# Fitting a nanobody to a VRR-NUC domain protein

A protein surface that mixes greasy side chains with charges and hydrogen-bonding groups poses a chemical problem: a binder must cover the nonpolar parts without stranding polar atoms away from water. Our site, on a VRR-NUC domain-containing protein from Candidatus Marsarchaeota, spreads such a mixture across strands, loops and a helix.

Target sequence: MSNYTKGRAREYRVKKKLEEEGALWVVRSYGSHGLFDLTAVFPDGTRLIQVKKDYMSPKERRKLEAFARRLRAKNISVEVWFTSPRLRVERFRGSP

Starting nanobody (VHH): QVQLQESGGGLVQAGGSLRLSCAASGRTSSIIEMGWFRQAPGKEREFVAAIEWRDGDTNYADSVKGRFTISRDNAKNTVYLQMNSLKPEDTAVYYCAAAVREEGYYDLGYWGQGTQVTVSS

Predicted complex (target, then binder):
Amino acid sequence: MSNYTKGRAREYRVKKKLEEEGALWVVRSYGSHGLFDLTAVFPDGTRLIQVKKDYMSPKERRKLEAFARRLRAKNISVEVWFTSPRLRVERFRGSP
Amino acid sequence: QVQLQESGGGLVQAGGSLRLSCAASGRTSSIIEMGWFRQAPGKEREFVAAIEWRDGDTNYADSVKGRFTISRDNAKNTVYLQMNSLKPEDTAVYYCAAAVREEGYYDLGYWGQGTQVTVSS
């Protein structure tokens, strides 16, 4: 299974969970230039999601933290979903 | 930001056809996907069809496959839904949706206000 195919499987697993949680539309990002793998649109807001197996580098983490601080919208959340060993979500907040 | 305006809804008899349009305005150069959702009375909003803006790949809900066709006109920033062989169960408010790449690296969803489609038996 290629890295691309394995990445798609992880994204699909997360997409299914988001739909179970009430997402109306889960959009996959094409291309390598965005910060996020998925955008999940809910009736009352949007979740911007990066999907990882089990690790996020400090550099990537800093990028997401900086983005969340700049964005500061109350109806948009920035999240990393780790799929191994179990689905786990970290939510990034605006500036402390 | 992107604003979406649906048109083409109305009353039609079962077996008939309608064509919905959704024109996007505003910062449309960053649209990555557009689609249609619908909400029948007493039901939750559900997916109907979507088209990826760059590649033209389409996806349809099982309940509409073979009857509905989504298409796009990139020059007009407009998506269309051709609805054929309409059934009473297709009665709903139809919403246009767009996924838009913001600042080059994140995507947000936008919704139109909806257009009513009523299919009489």
């Amino acid at each position: 299974m290629s890295n691309y195919t394995k990445g798609r499987a992880r994204e699909y697993r997360v997409k299914k969970k988001l739909e179970e949680e009430g997402a109306l539309w889960v959009v996959r990002s094409y291309g390598s230039h965005g910060l996020f793998d998925l955008t999940a649109v809910f009736p009352d807001g949007t979740r911007l999601i990066q999907v990882k197996k089990d690790y996020m580098s400090p550099k990537e983490r800093r990028k997401l933290e900086a983005f969340a601080r700049r964005l500061r919208a109350k109806n948009i959340s920035v999240e990393v979903w780790f799929t191994s060993p179990r689905l786990r979500v970290e939510r990034f907040r605006g500036s402390p | 930001q992107v604003q979406l305006q649906e048109s083409g809804g109305g009353l039609v008899q079962a077996g008939g056809s309608l064509r919905l349009s959704c024109a996007a305005s505003g910062r449309t150069s960053s649209i990555i996907e557009m689609g249609w959702f619908r909400q029948a009375p007493g039901k939750e909003r559900e997916f109907v069809a979507a088209i990826e803006w760059r590649d033209g790949d389409t996806n349809y809900a099982d309940s509409v496959k073979g009857r509905f066709t989504i298409s796009r006109d990139n020059a007009k920033n407009t998506v269309y839904l051709q609805m054929n062989s309409l059934k009473p169960e297709d009665t709903a408010v139809y919403y246009c949706a767009a996924a838009v790449r913001e600042e080059g690296y994140y995507d947000l969803g936008y919704w139109g206000q909806g257009t009513q489609v009523t299919v009489s038996s």

All structures and binding effects here are computed predictions, not measurements. Residues are numbered sequentially along each chain, without an antibody numbering scheme.

At the start, the binder touches the target through its framework and all three binding loops, CDR1, CDR2 and CDR3. Each round makes substitutions in the incumbent, the best design so far, and is judged against it.

## Round 1: E33I/E103Q

Is E33I/E103Q favourable or unfavourable for binding?

Prediction: Unfavourable, so the starting design stays.

In the incumbent, Glu33 of CDR1 rests against target Trp25, and Glu103 of CDR3 forms a salt bridge with target Arg70. The substitutions remove both negative charges. The variant cannot be placed reliably on the target, and neither change can be blamed alone.

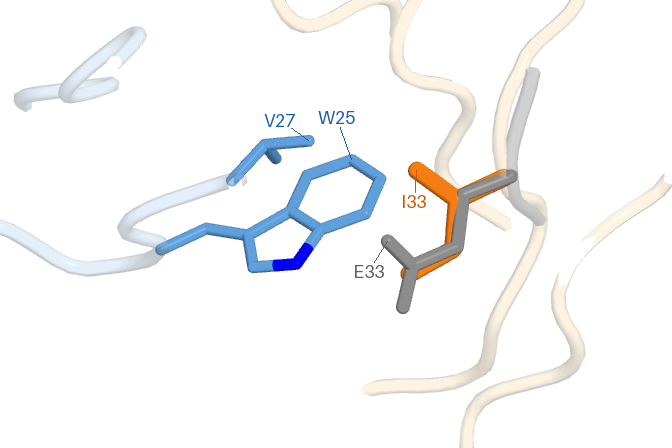
E33I is overlaid on the earlier pose near target Trp25 and Val27, with the old side chain gray, the new one orange and target residues blue. Dashes in these pictures mark polar contacts in a single prediction; the discussion ignores those that don't recur across predictions.

## Round 2: Y105G

Tighter or looser binding after Y105G?

Prediction: Tighter, and Y105G is carried forward.

Tyr105 in CDR3 lies against target Gly34, Leu35 and Phe67 and hydrogen-bonds to target Arg70. Glycine keeps only the position's backbone-to-backbone hydrogen bond with Leu35, and binder Glu103 loses its salt bridge too. These losses do not explain the gain, but they suggest that the ring is dispensable.

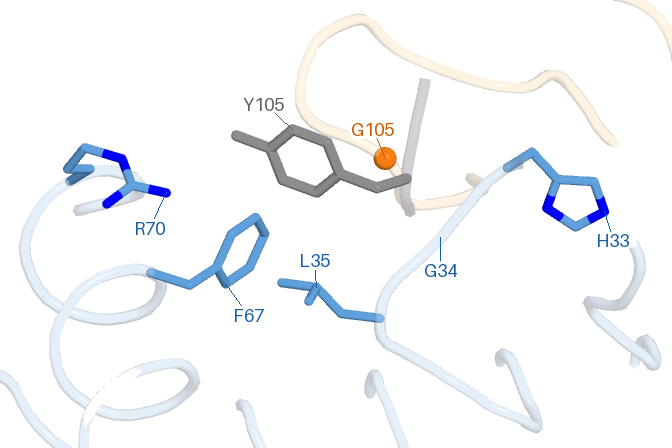
Y105G is shown beside target Gly34, Leu35, Phe67 and Arg70.

## Round 3: A99S

Would you call the A99S variant a stronger or weaker binder?

Prediction: Much weaker, and the incumbent stands.

Ala99 in CDR3 touches target Trp25 and Val27, whereas the serine variant has no dependable modelled complex. One inference is that a small hydroxyl group gives up water here without finding a partner or adding useful packing.

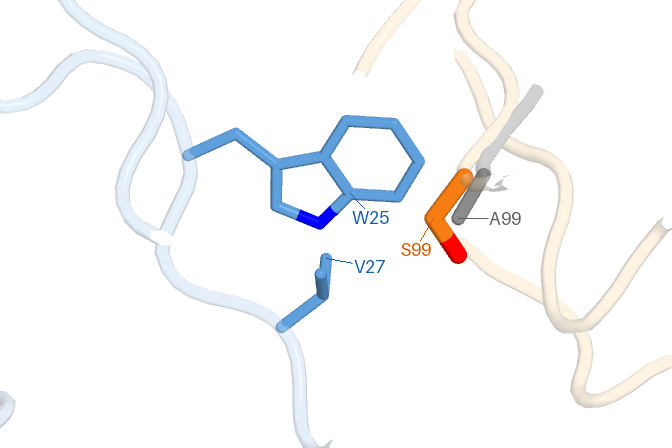
A99S is shown with target Trp25 and Val27.

## Round 4: G109V

True or false: relative to the incumbent, G109V would favour binding?

Prediction: True, by a wide margin. G109V joins Y105G.

Gly109 in CDR3 only grazes target Val41. Valine's branched hydrocarbon reaches both Val41 and target Trp25, plausibly shielding them from water. Elsewhere, binder Ala50 and Arg54 gain contact with target Trp25 and Tyr30, respectively. Binder Asp107 loses its backbone hydrogen bond to target Thr39, and binder Leu108 leaves target Ile76.

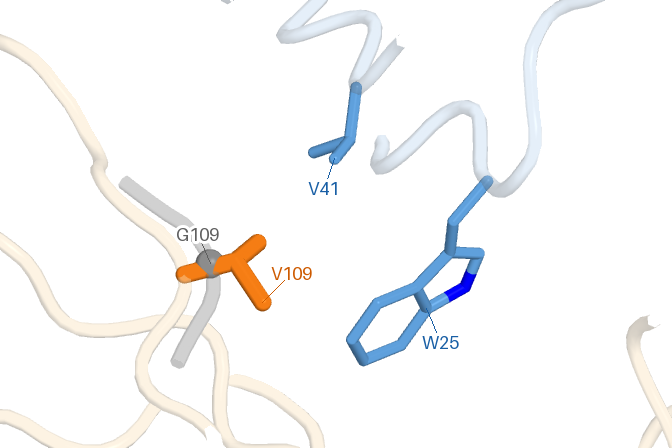
G109V is shown with target Trp25 and Val41.

## Round 5: Y106R

What does Y106R do to affinity for the target?

Prediction: It lowers it sharply, so tyrosine stays.

Tyr106 in CDR3 nestles against target Phe36, Leu48 and Phe67. With arginine, no trustworthy arrangement emerges. This oily cluster probably suits an aromatic ring far better than a charged group that is costly to pull out of water.

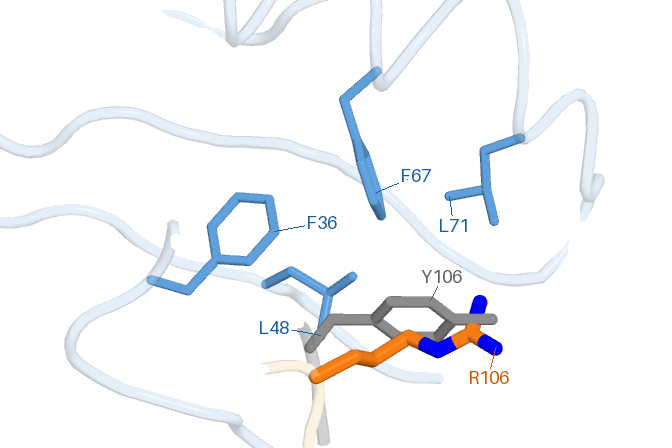
Y106R appears among target Phe36, Leu48, Phe67 and Leu71.

## Round 6: A97L

If A97L were made, would binding suffer?

Prediction: Yes, badly, and the substitution is dropped.

Ala97, at the base of CDR3, sets its methyl group against target Trp25. Leucine is also nonpolar, yet the variant's placement is uncertain. The likely difficulty is size, with little room beside the target's indole ring.

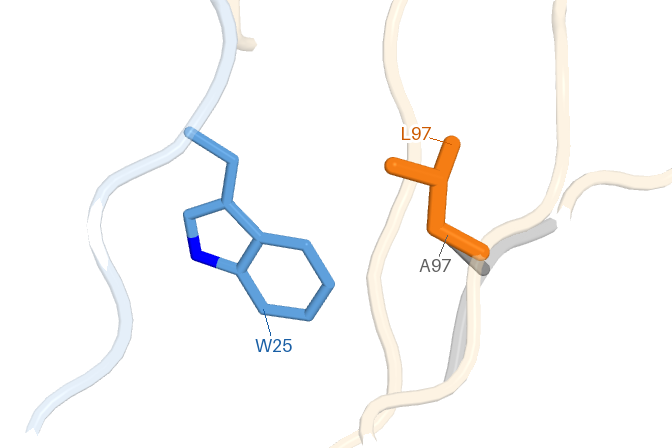
A97L is shown next to target Trp25.

## Round 7: E52Q/G105F

Is E52Q/G105F favourable or unfavourable for binding?

Prediction: Neither; it looks neutral, and the incumbent remains.

In CDR2, Gln52 touches and hydrogen-bonds to target Tyr30 just as glutamate does. Binder Phe105 keeps the backbone bond and restores ring contacts with target Gly34, Leu35 and Phe67. Binder Glu103, Asp107 and Leu108 also recover their earlier interactions. The added contacts bring no predicted net benefit, though the two substitutions could offset each other.

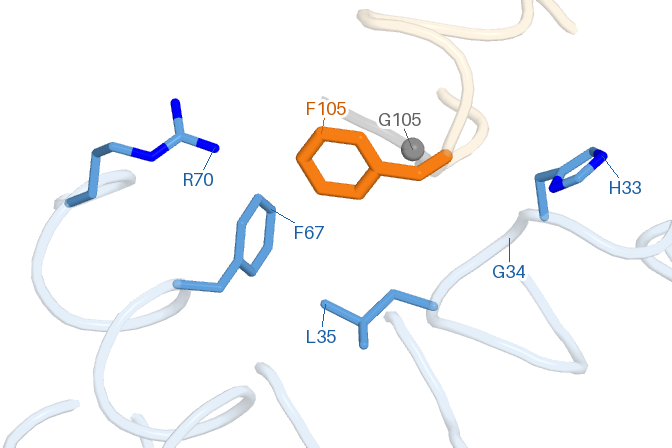
G105F is shown beside target Gly34, Leu35, Phe67 and Arg70.

## Round 8: A99H

Tighter or looser binding after A99H?

Prediction: Neither, really, so it is not adopted.

Like alanine, histidine contacts target Trp25 and Val27. Around it, the binder gains contacts with target Thr39 and Val41 while shedding some with Leu24, Trp25 and Tyr30. Position 99 appears to accept a moderately larger side chain, whose packing may compensate for its polarity.

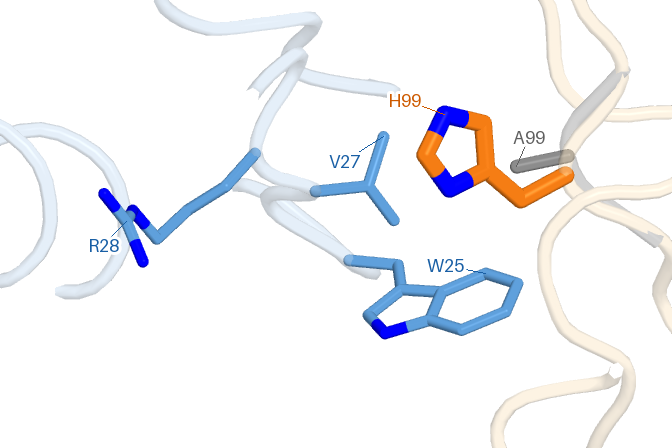
A99H appears with target Trp25, Val27 and Arg28.

## Round 9: N59Y/A99T

Would N59Y/A99T make a stronger or weaker binder?

Prediction: Far weaker, and neither substitution is kept.

Asn59 in CDR2 scarcely reaches target Lys15, while binder Ala99 sits on target Trp25 and Val27. The variant's contacts cannot be assigned reliably. Threonine may repeat serine's problem with a hydroxyl near the backbone, but the bulky tyrosine could also be responsible.

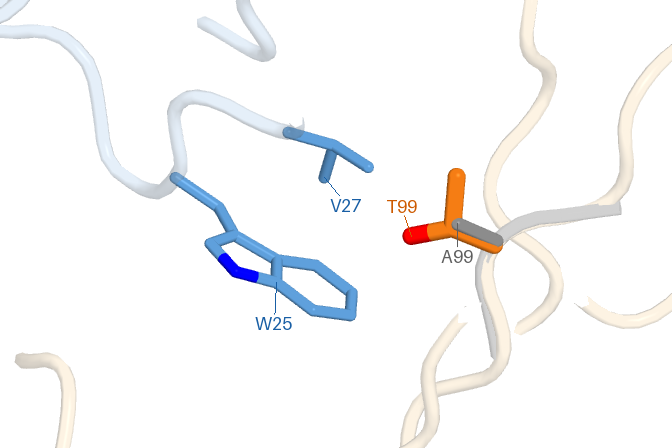
A99T is overlaid on the earlier pose beside target Trp25 and Val27.

## Round 10: D107A/V109G

True or false: D107A/V109G would favour binding?

Prediction: False; it would strongly disfavour it, and the incumbent holds.

In CDR3, replacing Asp107 trades a hydrogen bond to target Ser29 for a backbone bond to target Thr39. Glycine at 109 gives up valine's packing against target Trp25 and Val41, and binder Ala50 also loses Trp25. Round 4 makes the missing valine the likelier cause, although this pair does not isolate it.

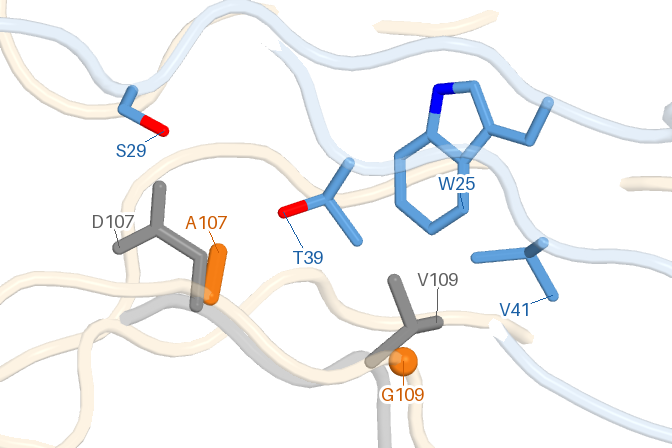
D107A/V109G is shown with target Trp25, Ser29, Thr39 and Val41.

## Round 11: G105A

What does G105A do to affinity?

Prediction: It leaves it about unchanged, so glycine stays.

Alanine preserves the backbone bond with target Leu35 and adds a methyl contact there, while binder Asp107 regains its backbone bond to target Thr39. Every residue tried at 105 makes the Leu35 bond, and side-chain packing seems to add little.

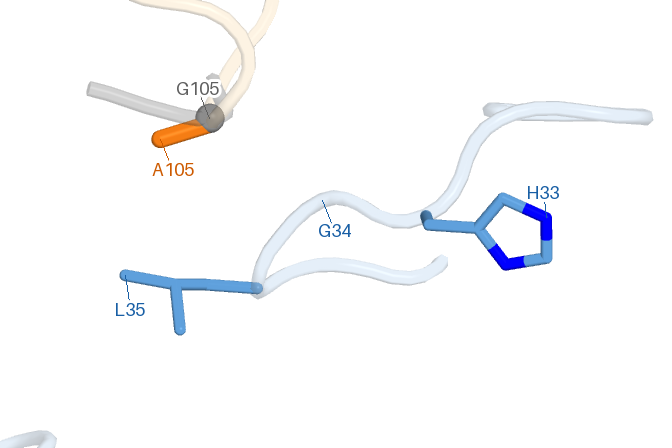
G105A appears beside target His33, Gly34 and Leu35.

## Round 12: E33I/A97I

If E33I/A97I were made, would binding suffer?

Prediction: Yes, severely, and both are discarded.

Binder Glu33 and Ala97 both touch target Trp25, and with two isoleucines no convincing complex is found. Crowding at 97 would agree with round 6. E33I is again paired with another change, so its own effect is unknown.

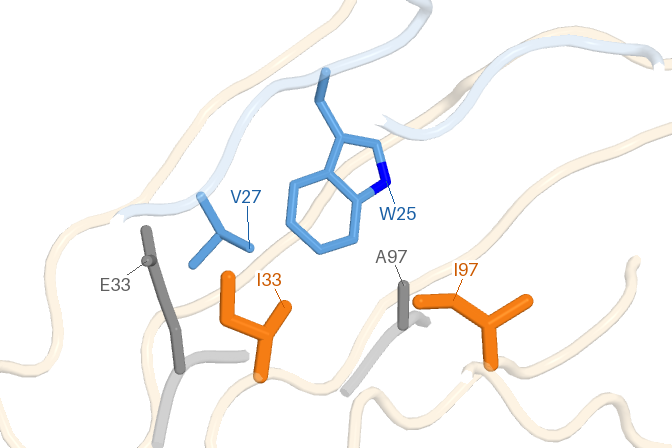
E33I/A97I is shown with target Trp25 and Val27.

## Round 13: G35N

Is G35N favourable or unfavourable for binding?

Prediction: Strongly unfavourable, leaving the incumbent in place.

Gly35 in CDR1 makes only glancing contact with target Trp25, and the asparagine variant has no well-defined binding position. A faint contact need not mean spare room: the absence of a side chain may let the surfaces meet, or preserve the binder's local structure.

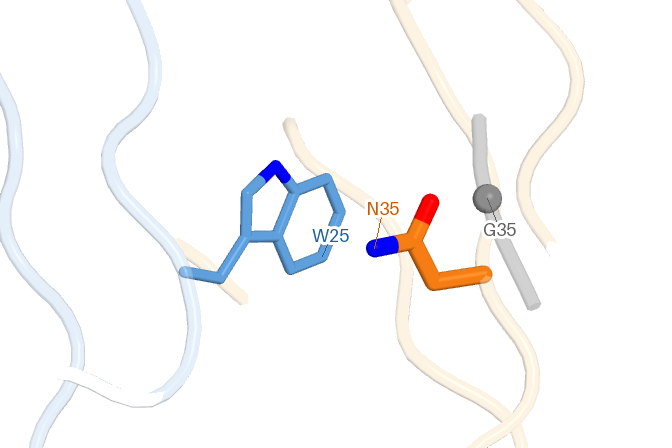
G35N is shown next to target Trp25.

## Round 14: A99F

Tighter or looser binding after A99F?

Prediction: Much looser, so it is set aside.

Phenylalanine retains alanine's contacts with target Trp25 and Val27 and extends to Thr39. Binder Arg45 and Leu108 pick up target Leu24 and Ile76, respectively, while binder Arg54 loses target Tyr30. The contacts alone do not explain so large a drop. Perhaps this ring, larger than histidine's, fits only with strain.

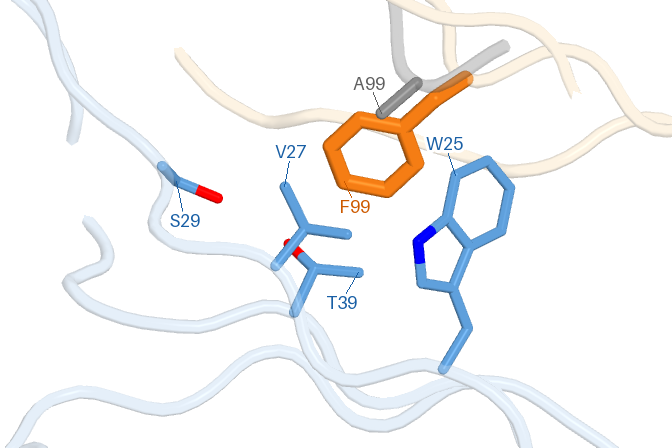
A99F appears among target Trp25, Val27, Ser29 and Thr39.

## Round 15: R54G/R101F

Would you call the R54G/R101F variant a stronger or weaker binder?

Prediction: Weaker, and both arginines stay.

Arg54 in CDR2 leans on target Tyr30, and Arg101 in CDR3 hydrogen-bonds to that residue's backbone. Gly54 hardly reaches it, while Phe101 lies against target His33 and Gly34 instead. Binder Asp107 gains contacts with target Thr39, but the reduced hold on Tyr30 may outweigh these additions. Neither substitution is tested alone.

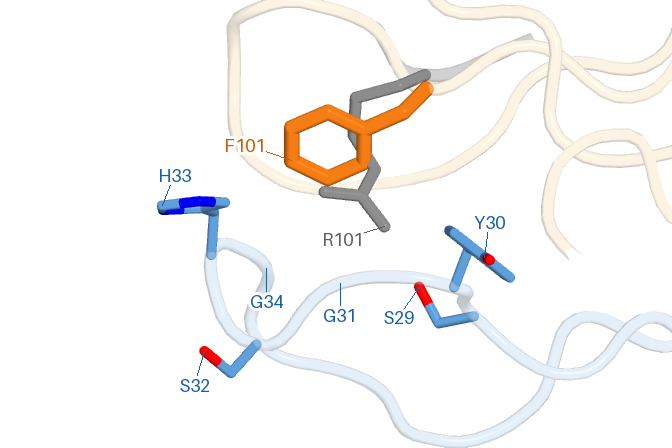
R101F is shown along the target stretch from Ser29 to Gly34.

## Round 16: A99I/D107G

True or false: A99I/D107G would favour binding?

Prediction: True, and both substitutions enter the incumbent.

Binder Ile99 covers target Trp25 and Val27 with more hydrocarbon than alanine offers. Gly107 exchanges aspartate's hydrogen bond to target Ser29 for a backbone bond to target Thr39. Binder Glu33 also gains a hydrogen bond to Trp25 and contact with Val27. Fuller packing and the removal of an interface charge may both help, but their shares cannot be separated.

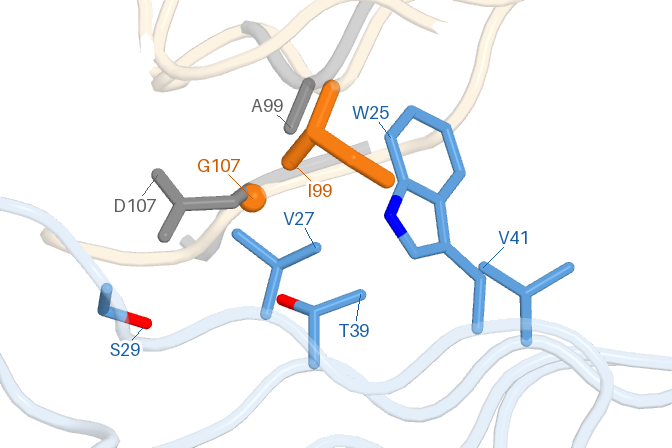
A99I/D107G is shown with target Trp25, Val27, Ser29, Thr39 and Val41.

## Round 17: G35Y/I99K

What does G35Y/I99K do to affinity?

Prediction: It lowers it greatly, and the incumbent is retained.

Tyrosine adds bulk where binder Gly35 just brushes target Trp25, and lysine brings a charge where binder Ile99 meets target Trp25 and Val27. No reliable complex results. Either crowding or charge burial could account for the loss.

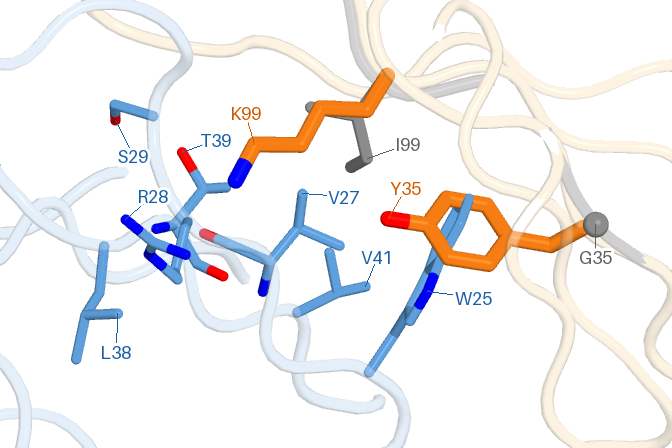
G35Y/I99K is overlaid on the earlier pose near target Trp25, Val27, Thr39 and Val41.

## The resulting design

The best design comes from round 16 and carries A99I/Y105G/D107G/G109V, all in CDR3. Its interface is modelled with confidence, and its predicted binding is far better than that of the starting design.

Final sequence: QVQLQESGGGLVQAGGSLRLSCAASGRTSSIIEMGWFRQAPGKEREFVAAIEWRDGDTNYADSVKGRFTISRDNAKNTVYLQMNSLKPEDTAVYYCAAIVREEGGYGLVYWGQGTQVTVSS

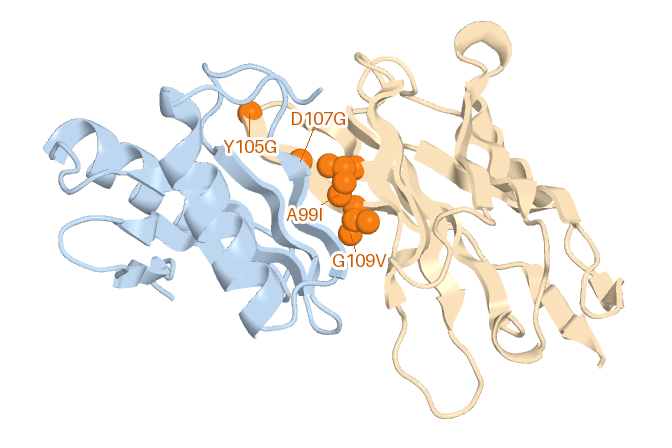
The final complex shows the target in pale blue and the binder in pale orange, with side chains that differ from the start as orange spheres.

## What this target wants from a binder

The predictions favour closely fitted nonpolar cover over target Trp25, Val27 and Val41. Valine at binder position 109 has the clearest support, and isoleucine at 99 is favoured together with glycine at 107. Nearby, binder Gly35 and Ala97 are best left small.

They also favour keeping the binder's aromatic Tyr106 against target Phe36, Leu48 and Phe67, and its Arg54 and Arg101 pair beside target Tyr30. Binder positions 105 and 107 bond through their backbones to target Leu35 and Thr39, and glycine suffices at both.

The changes to avoid, by these predictions, are added bulk at binder positions 35 and 97, arginine at 106, and serine or phenylalanine at 99. Threonine and lysine at 99 are suspect too, though each appears only in a pair. At this site, a side chain's size and chemistry are better guides to predicted binding than the number of target residues it touches.